# Nanobody replacements at a strand edge of a bacterial cyclase/dehydrase

An exposed arginine, flanked in its strand by an aspartate and a phenylalanine, marked the middle of the site on the target, a bacterial cyclase/dehydrase. Nothing was measured experimentally: all structures and binding effects were computational predictions.

Target sequence: MRIEAPVERCFDLARCVEVHLLGTERTGEEAVGGVVTGLIGAGEWVRWRAKHLGVRQELTSRITGFERPAYFQDTMEEGAFRFMQHDHFFRTLADGATEMRDRFCFSAPVPVVGWIVERVFLRGYMERFLLRRNEILKEVAEGDGWRAVLGDRTALG

Starting nanobody: QLQLVESGGGLVQPGGSLRLSCEASGFTFDDYDDYWYRQAPGKQRELVAFITDDGMIFYADSVKGRFTISRDNAKNTVYLQMNSLRPEDTAIYYCAKIPYEGIVDDPYWGKGTPVTVSS

Modelled complex:
């Protein structure tokens, strides 16, 4: 995804609790533990509570890789997946814009009911969910909304 | 058909070196990022290093300055040079290929090569 904003802004917005919560009114998503406001940094964690597919769930995610402004990884410590890892990649393009790329890897919950249909459906659901979040991040980064959450000092680097 | 085979693991003393190799067969040489992970007994699998299709490199803080990832596209092989090994580096080491395209992808995993760092 191309974003018409500096790489440092995009990187910091992607790890901002308030930005994560934008557009989550249907899921009722909340940060209920760990870093509940501001920027999530290396080794820190957030417990998210949300309604997905009609079921209220909690997921505890920790930043397990961190190289500002190019890369960070969050990994599930506690939640409904057997395994979940989310990689976030950022690079500056030749014209000063940012390329943002996500990699989300998961395995379905343990039950042997691991029906192929449910796995395919869950994959499609997560892909649409992450694309929507990335579009919101793009809008905040390209507009003025980032000033309210990052301030001028963070935007410089 | 699609296979990743790790080699180069073994028993080594603290301060020693090992070079892991991950030979790929059945893959095209582009459109994948290459990863090294490790898993100690009773722990979660953790990222060690990666090199992206376009050449971006990352190291976990615990290995930075001691480990070097590299790729030889002519041999379809990814390497992990491990220097100054410590007992906490003891784990099964896995290579993985993850498609560059798409947001939600399943990794291709190798079978793993054990590394033991002990007196």
């Amino acid at each position: 995804m191309r974003i018409e904003a500096p790489v440092e802004r995009c990187f910091d917005l992607a790890r901002c609790v308030e930005v994560h919560l934008l557009g989550t009114e249907r899921t009722g998503e909340e940060a209920v533990g760990g870093v509940v406001t501001g920027l999530i940094g290396a080794g820190e964690w957030v417990r998210w509570r949300a309604k997905h597919l009609g079921v209220r769930q909690e997921l505890t995610s920790r930043i397990t890789g961190f190289e500002r402004p190019a890369y960070f990884q969050d990994t599930m410590e506690e939640g409904a997946f057997r395994f979940m890892q989310h990689d976030h990649f950022f690079r500056t393009l030749a014209d000063g814009a940012t390329e943002m790329r996500d990699r989300f890897c998961f395995s379905a919950p343990v039950p042997v009911v691991g029906w192929i249909v449910e796995r395919v459906f869950l994959r499609g659901y997560m892909e649409r969910f992450l694309l929507r979040r990335n579009e919101i991040l793009k809008e905040v980064a390209e507009g003025d909304g980032w000033r309210a959450v990052l301030g001028d000092r963070t935007a410089l680097g | 058909q699609l296979q990743l085979v790790e080699s180069g693991g073994g028993l080594v003393q603290p301060g020693g070196s090992l070079r892991l190799s991950c030979e790929a067969s059945g893959f095209t040489f582009d459109d994948y990022d290459d990863y090294w992970y490790r898993q100690a007994p009773g722990k979660q699998r953790e990222l060690v290093a990666f090199i992206t299709d376009d050449g971006m490199i990352f190291y976990a803080d615990s290995v930075k300055g001691r480990f070097t990832i590299s790729r030889d596209n002519a041999k379809n092989t990814v390497y992990l040079q491990m220097n100054s090994l410590r007992p906490e580096d003891t784990a099964i080491y896995y290579c993985a290929k993850i498609p560059y395209e798409g947001i939600v992808d399943d990794p291709y995993w190798g079978k793993g090569t054990p590394v033991t760092v002990s007196s």

Residues were numbered sequentially along each chain, not by an antibody scheme, and all replacements were in the binder. At the start, binder Asp33 and Asp105 formed salt bridges with that arginine, target Arg103. CDR2 covered target Tyr71, while CDR3 ran between a strand and a helix.

## p.Ile103Leu

In CDR3, Ile103 touched target Leu130 and Leu131 and paired its backbone with target Phe104. The mutant was predicted to bind more avidly than the start and became the working design. Leu103 took over binder Val104's place against target Phe104, Phe106, Arg123, Met126 and Glu127. The loop had apparently slipped by one residue, perhaps because leucine fitted this largely hydrophobic pocket better.

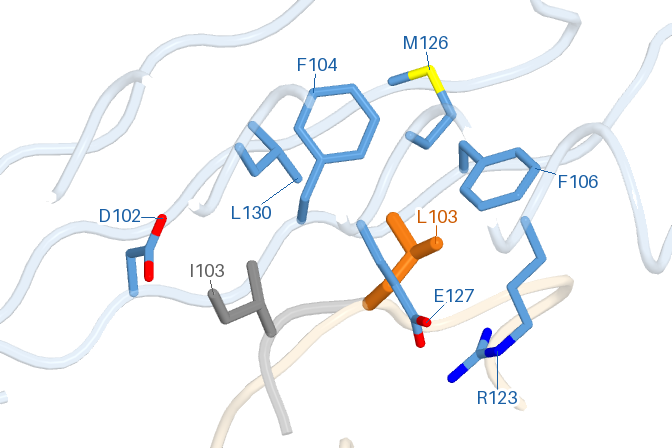
p.Ile103Leu near target Phe104, Phe106 and Met126, with the old side chain gray, the new one orange and target residues blue. Each close-up shows one of several predicted models, with close polar atoms joined by dashes; the description keeps to bonds found in a majority of the models.

## p.Phe58Leu

Phe58 in CDR2 rested on target Gly65, Glu67 and Tyr71. Against the target, the modelled mutant performed worse than the working design. Leu58 no longer reached target Gly65, suggesting that this surface needed a broad ring.

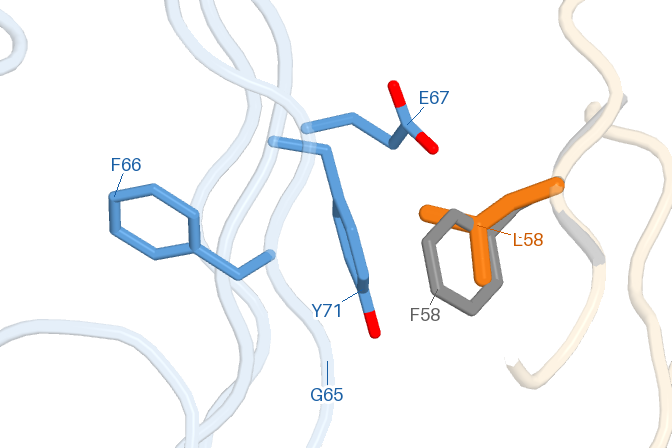
p.Phe58Leu beside target Gly65, Glu67 and Tyr71.

## p.Tyr100Asp and p.Gly102Leu

In CDR3, Tyr100 hydrogen-bonded to target Arg101 and Arg103, and Gly102 paired with the backbone of target Asp102 and Phe104. Computed binding was essentially unchanged, and the working design stayed. Asp100 formed a salt bridge with target Arg101 and Leu102 reached target Leu130 and Leu131, but lost backbone bonds may have offset these gains.

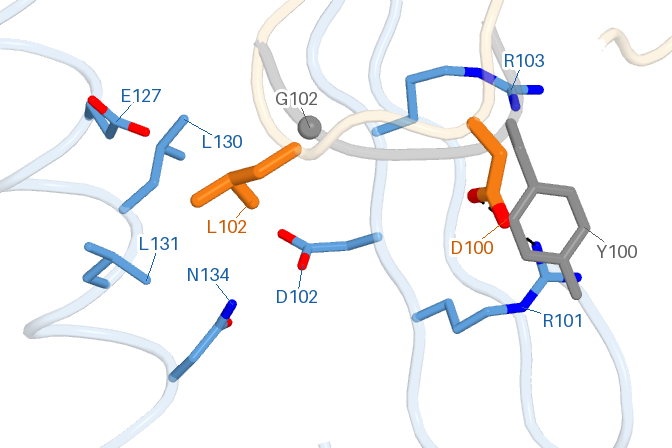
p.Tyr100Asp and p.Gly102Leu with target Arg101, Asp102 and Leu130.

## p.Phe50Tyr, p.Tyr100Phe and p.Pro107Glu

Phe50 in CDR2 touched target Tyr71 and Phe89. In CDR3, Tyr100 bonded to target Arg101 and Arg103, and Pro107 met target Phe83 and Cys105. With these replacements, binding was expected to be far poorer than the working design's. The mutant could not be placed reliably, leaving no contacts to explain the loss.

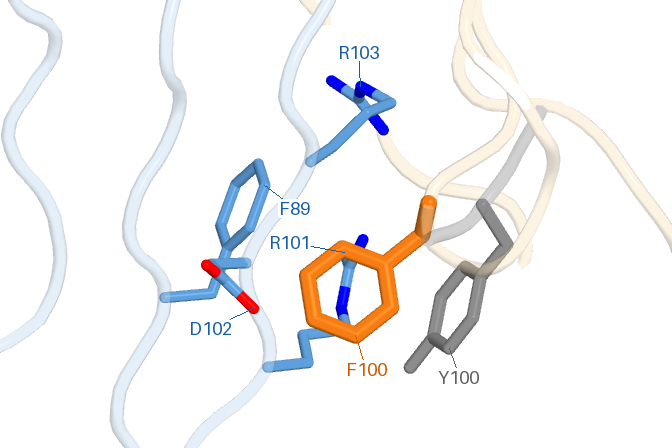
p.Tyr100Phe near target Arg101 and Arg103, with the mutant laid onto the earlier design's pose.

## p.Asp33Glu and p.Leu103Glu

Asp33 in CDR1 bridged target Arg101 and Arg103, while Leu103 filled the pocket. The pair brought a large predicted affinity loss against the working design. No trustworthy arrangement emerged. Burying a charge in the pocket was a plausible cause, although Glu33 could also have contributed.

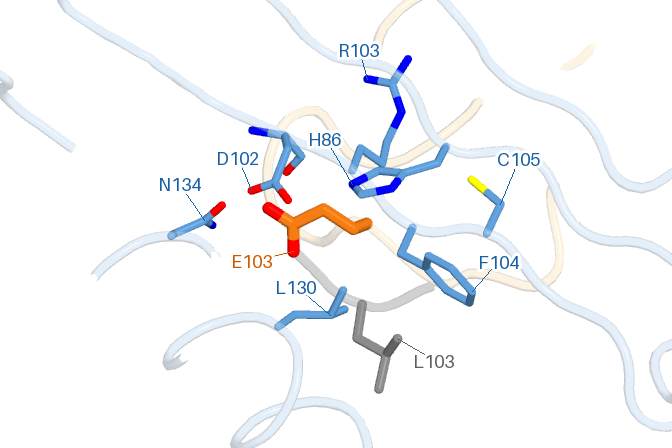
p.Leu103Glu near target Phe104 and Leu130, with the mutant superposed on the earlier design's pose.

## p.Gly102Gln and p.Asp105Glu

Gly102 offered only backbone bonds, and Asp105, also in CDR3, touched target Phe106 and bridged target Arg119. The mutant was predicted to bind more avidly than the working design and replaced it. Gln102 hydrogen-bonded to target Asp102 and leaned on target Leu130, while Glu105 reached both target Arg119 and Arg123. The extra reach of either side chain may have helped.

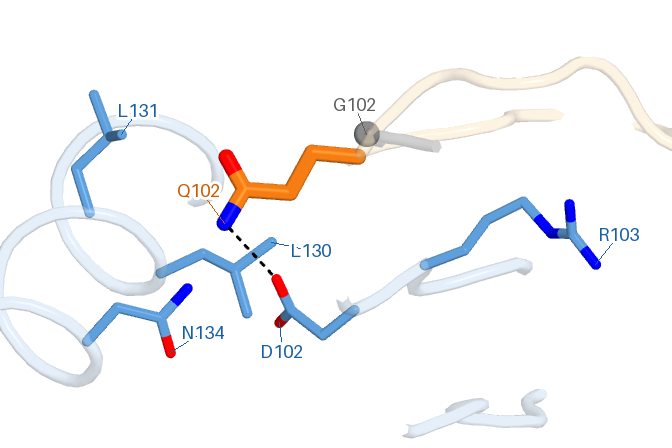
p.Gly102Gln beside target Asp102 and Leu130.

## p.Met56Tyr and p.Glu101Ser

Met56 in CDR2 lay against target Ala70, Tyr71 and Phe89, while Glu101 in CDR3 grazed target Asp102 and Arg103. In the predictions, the mutant performed on par with the working design and was set aside. Tyr56 gained a hydrogen bond to target Glu67 but missed target Phe89, and binder Lys64 lost its bridge to that glutamate, possibly an even trade.

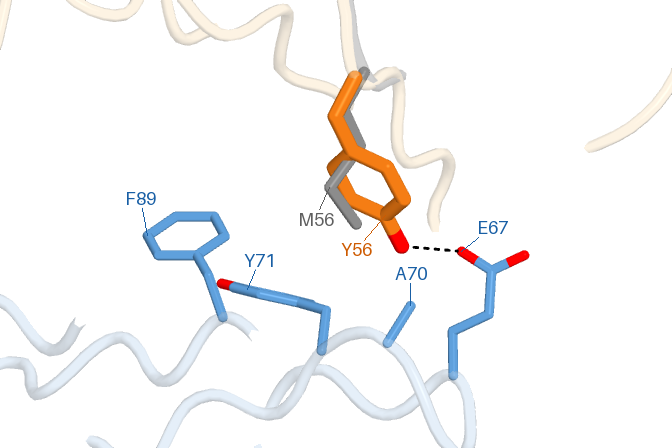
p.Met56Tyr with target Glu67, Tyr71 and Phe89.

## p.Glu101Ser

Glu101, at the fringe of target Asp102 and Arg103, was replaced alone. The computed change in binding was negligible, so the working design stood. Ser101 made equally little contact, probably explaining the tolerance.

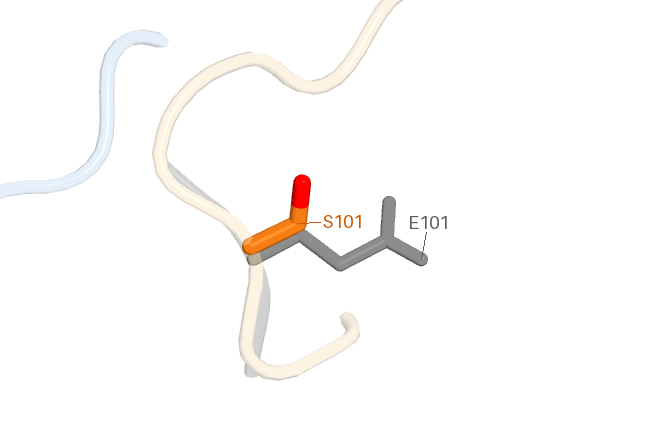
p.Glu101Ser, with no target residue close enough to be drawn.

## p.Phe58Val, p.Gln102Tyr and p.Leu103Tyr

Phe58 covered target Gly65, Glu67 and Tyr71, Gln102 bonded to target Asp102, and Leu103 occupied the pocket. With all three replaced, binding was expected to be much poorer than the working design's. Val58 lost target Gly65, Tyr102 lost the bond to target Asp102, and Tyr103 touched only target Phe106. Tyrosine may have been too bulky for the pocket, but the effects were not separated.

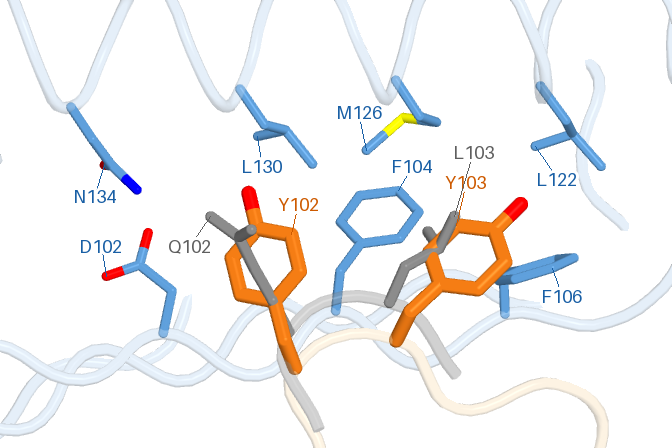
p.Gln102Tyr and p.Leu103Tyr among target Asp102, Phe106 and Leu130.

## p.Asp106His

Asp106 in CDR3 paired with the backbone of target Phe106 and hydrogen-bonded to target Ser107. The replacement led to a large predicted affinity loss relative to the working design. His106 turned to target Arg119 instead, and binder Gln102 lost target Asp102. The aspartate had probably helped keep the whole loop aligned.

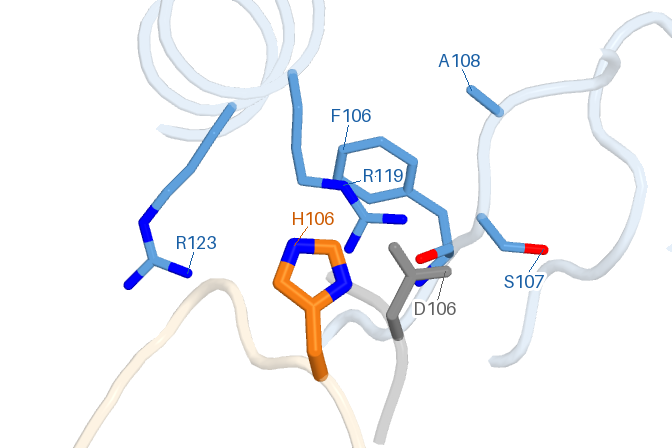
p.Asp106His near target Phe106, Ser107 and Arg119.

## p.Pro99Ser and p.Gln102Glu

In CDR3, Pro99's backbone bonded to target Arg103, and Gln102 contacted target Asp102, Phe104 and Leu130. The mutant was predicted to bind far less avidly than the working design. Ser99 kept its bond, but Glu102 lost glutamine's contacts and sat near target Glu127. Charge repulsion, the loss of proline's stiffness, or both could have been responsible.

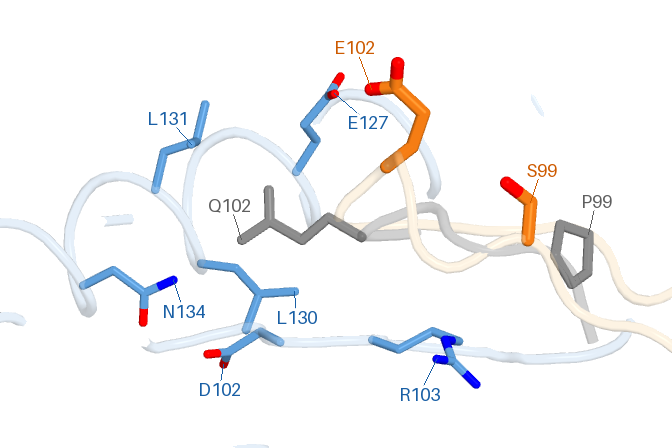
p.Pro99Ser and p.Gln102Glu with target Asp102, Arg103 and Glu127.

## p.Phe50Met

Phe50 pressed against target Tyr71 and Phe89. The modelled mutant performed about as well as the working design and was not kept. Met50 touched both rings, suggesting that this position did not require an aromatic residue.

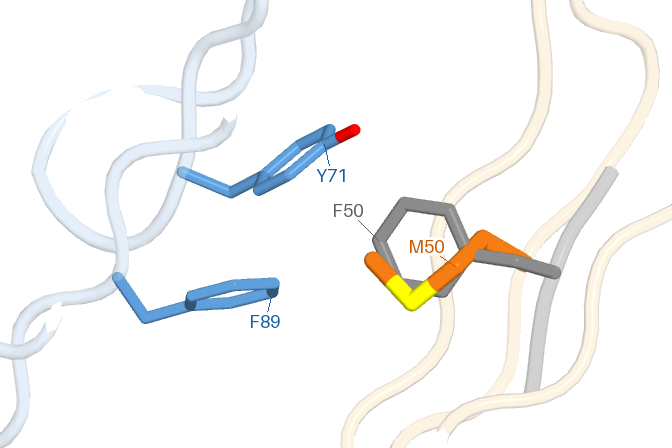
p.Phe50Met beside target Tyr71 and Phe89.

## p.Ile98Tyr and p.Pro99Trp

In CDR3, Ile98 touched target Arg103 and Cys105, and Pro99 bonded to the same arginine. Computed binding decreased sharply from that of the working design. Tyr98 kept only the arginine, and Trp99 found no lasting contact. Two large rings may have distorted the base of the loop.

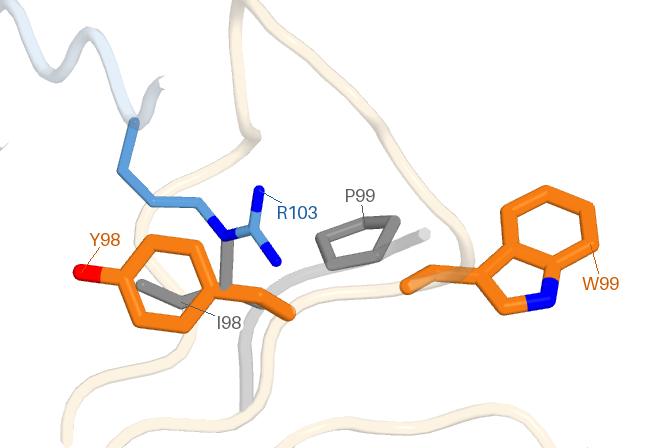
p.Ile98Tyr and p.Pro99Trp near target Arg103, with the old binder laid onto the new pose.

## p.Tyr100Ser, p.Gln102Phe and p.Val104Met

Tyr100 and Gln102 hydrogen-bonded to target Arg101 and Asp102, respectively, and Val104's side chain touched target Arg103 and Cys105. With these CDR3 replacements, binding was expected to be poorer than the working design's. Ser100 scarcely reached the target, Met104 lost target Arg103, and Phe102 traded its bond to target Asp102 for more helix contact. The added packing apparently could not cover the losses.

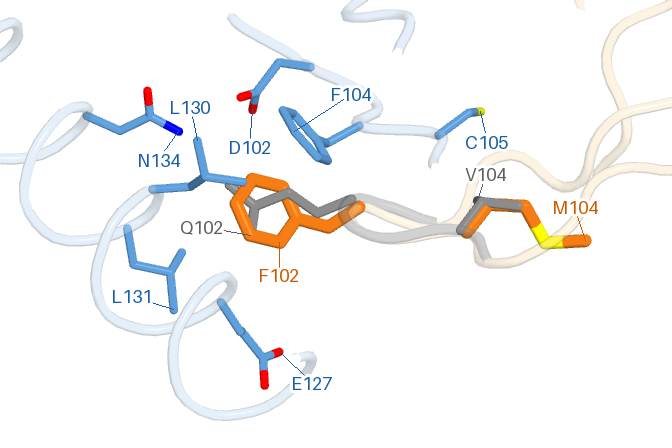
p.Gln102Phe and p.Val104Met with target Asp102, Cys105 and Leu131.

## p.Phe58Leu, p.Pro99Gln and p.Asp106His

Phe58 lay across target Gly65, Glu67 and Tyr71, Pro99 bonded to target Arg103, and Asp106 held target Phe106 and Ser107. Predicted affinity fell far below the working design's. Leu58 retained only target Tyr71, Gln99 lost its bond, and His106 moved to target Glu118. Leu58 and His106 had each been unfavorable alone, so Gln99 need not have contributed.

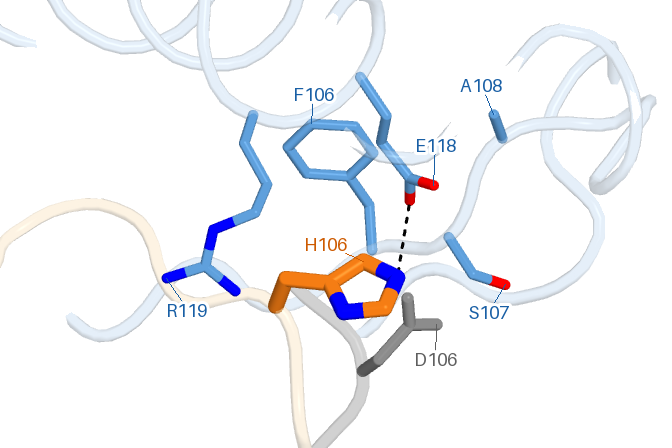
p.Asp106His near target Ser107, Glu118 and Arg119.

## p.Phe50Ile, p.Met56Tyr and p.Glu101Ser

Phe50 and Met56 shared target Tyr71 and Phe89, while Glu101 only brushed the target. The mutant was predicted to bind more avidly than the working design and was carried forward. Ile50 touched only target Tyr71, whereas Tyr56 bonded to target Glu67 and also kept target Phe89. Binder Asp54 gained a bridge to target Arg91. Because the other two replacements had been neutral together, Ile50 appeared to make the difference in this combination, perhaps by leaving room for Tyr56.

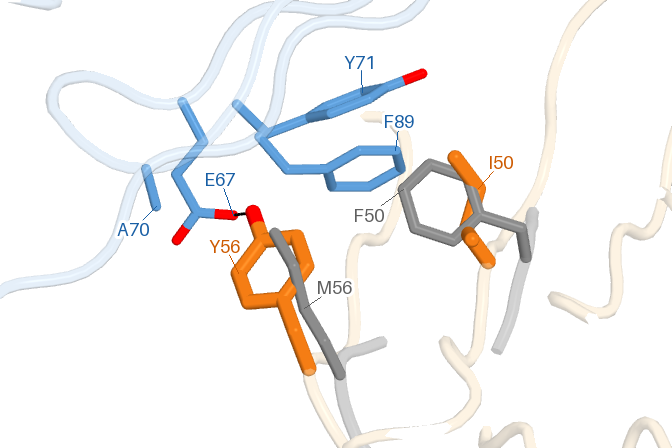
p.Phe50Ile and p.Met56Tyr with target Glu67, Tyr71 and Phe89.

## p.Tyr56Phe and p.Val104Leu

Tyr56 hydrogen-bonded to target Glu67, and Val104 paired with the backbone of target Phe104 and Phe106. The modelled mutant performed worse than the working design. Phe56 lacked the hydroxyl for that hydrogen bond, and Leu104 abandoned its pairing to enter the pocket, suggesting that the loop had slipped back. Either change could have caused the decline.

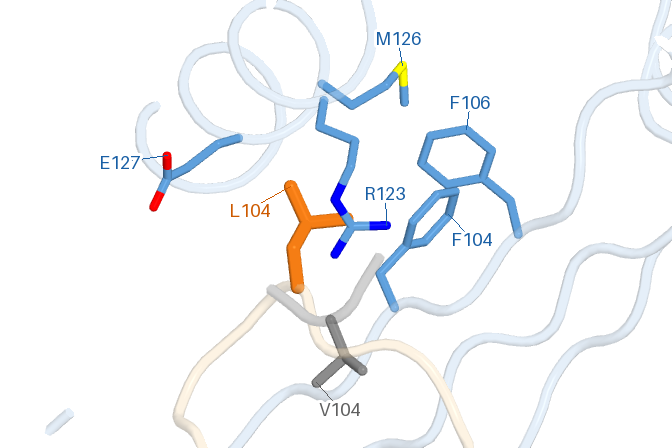
p.Val104Leu near target Phe104, Phe106 and Met126, with the old binder laid onto the new pose.

## The final design and the target's preferences

The best design carried p.Phe50Ile, p.Met56Tyr, p.Glu101Ser, p.Gly102Gln, p.Ile103Leu and p.Asp105Glu. Its interface was confidently modelled, and its predicted binding was far better than the start's.

Final sequence: QLQLVESGGGLVQPGGSLRLSCEASGFTFDDYDDYWYRQAPGKQRELVAIITDDGYIFYADSVKGRFTISRDNAKNTVYLQMNSLRPEDTAIYYCAKIPYSQLVEDPYWGKGTPVTVSS

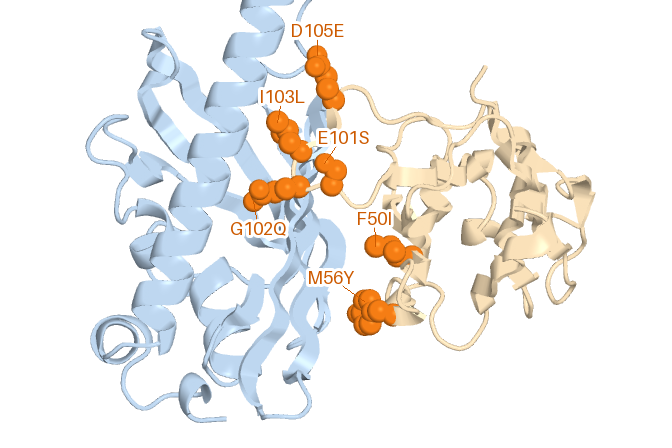
The final complex, with the target pale blue, the binder pale orange and side chains differing from the start as orange spheres.

The predictions favored a CDR3 paired along target Phe104 to Phe106, with binder Leu103 in the pocket, Val104 on the strand and Asp106 beside target Ser107. Neutral, polar Gln102 and acidic Glu105 were favored together on the binder, while its Asp33, Ile98, Pro99 and Tyr100 engaged target Arg101 or Arg103. Around target Tyr71, the preferred binder combination was a compact hydrophobic residue at 50, tyrosine at 56 and phenylalanine at 58. Binder position 101 mattered little in the one swap tried.

The clearest things to avoid in the binder were histidine at 106 and a smaller aliphatic residue at 58. The predictions also disfavored glutamate or aromatic residues at 102 and 103, bulky rings at 98 and 99, and longer side chains at 104, although these were tested only in combinations.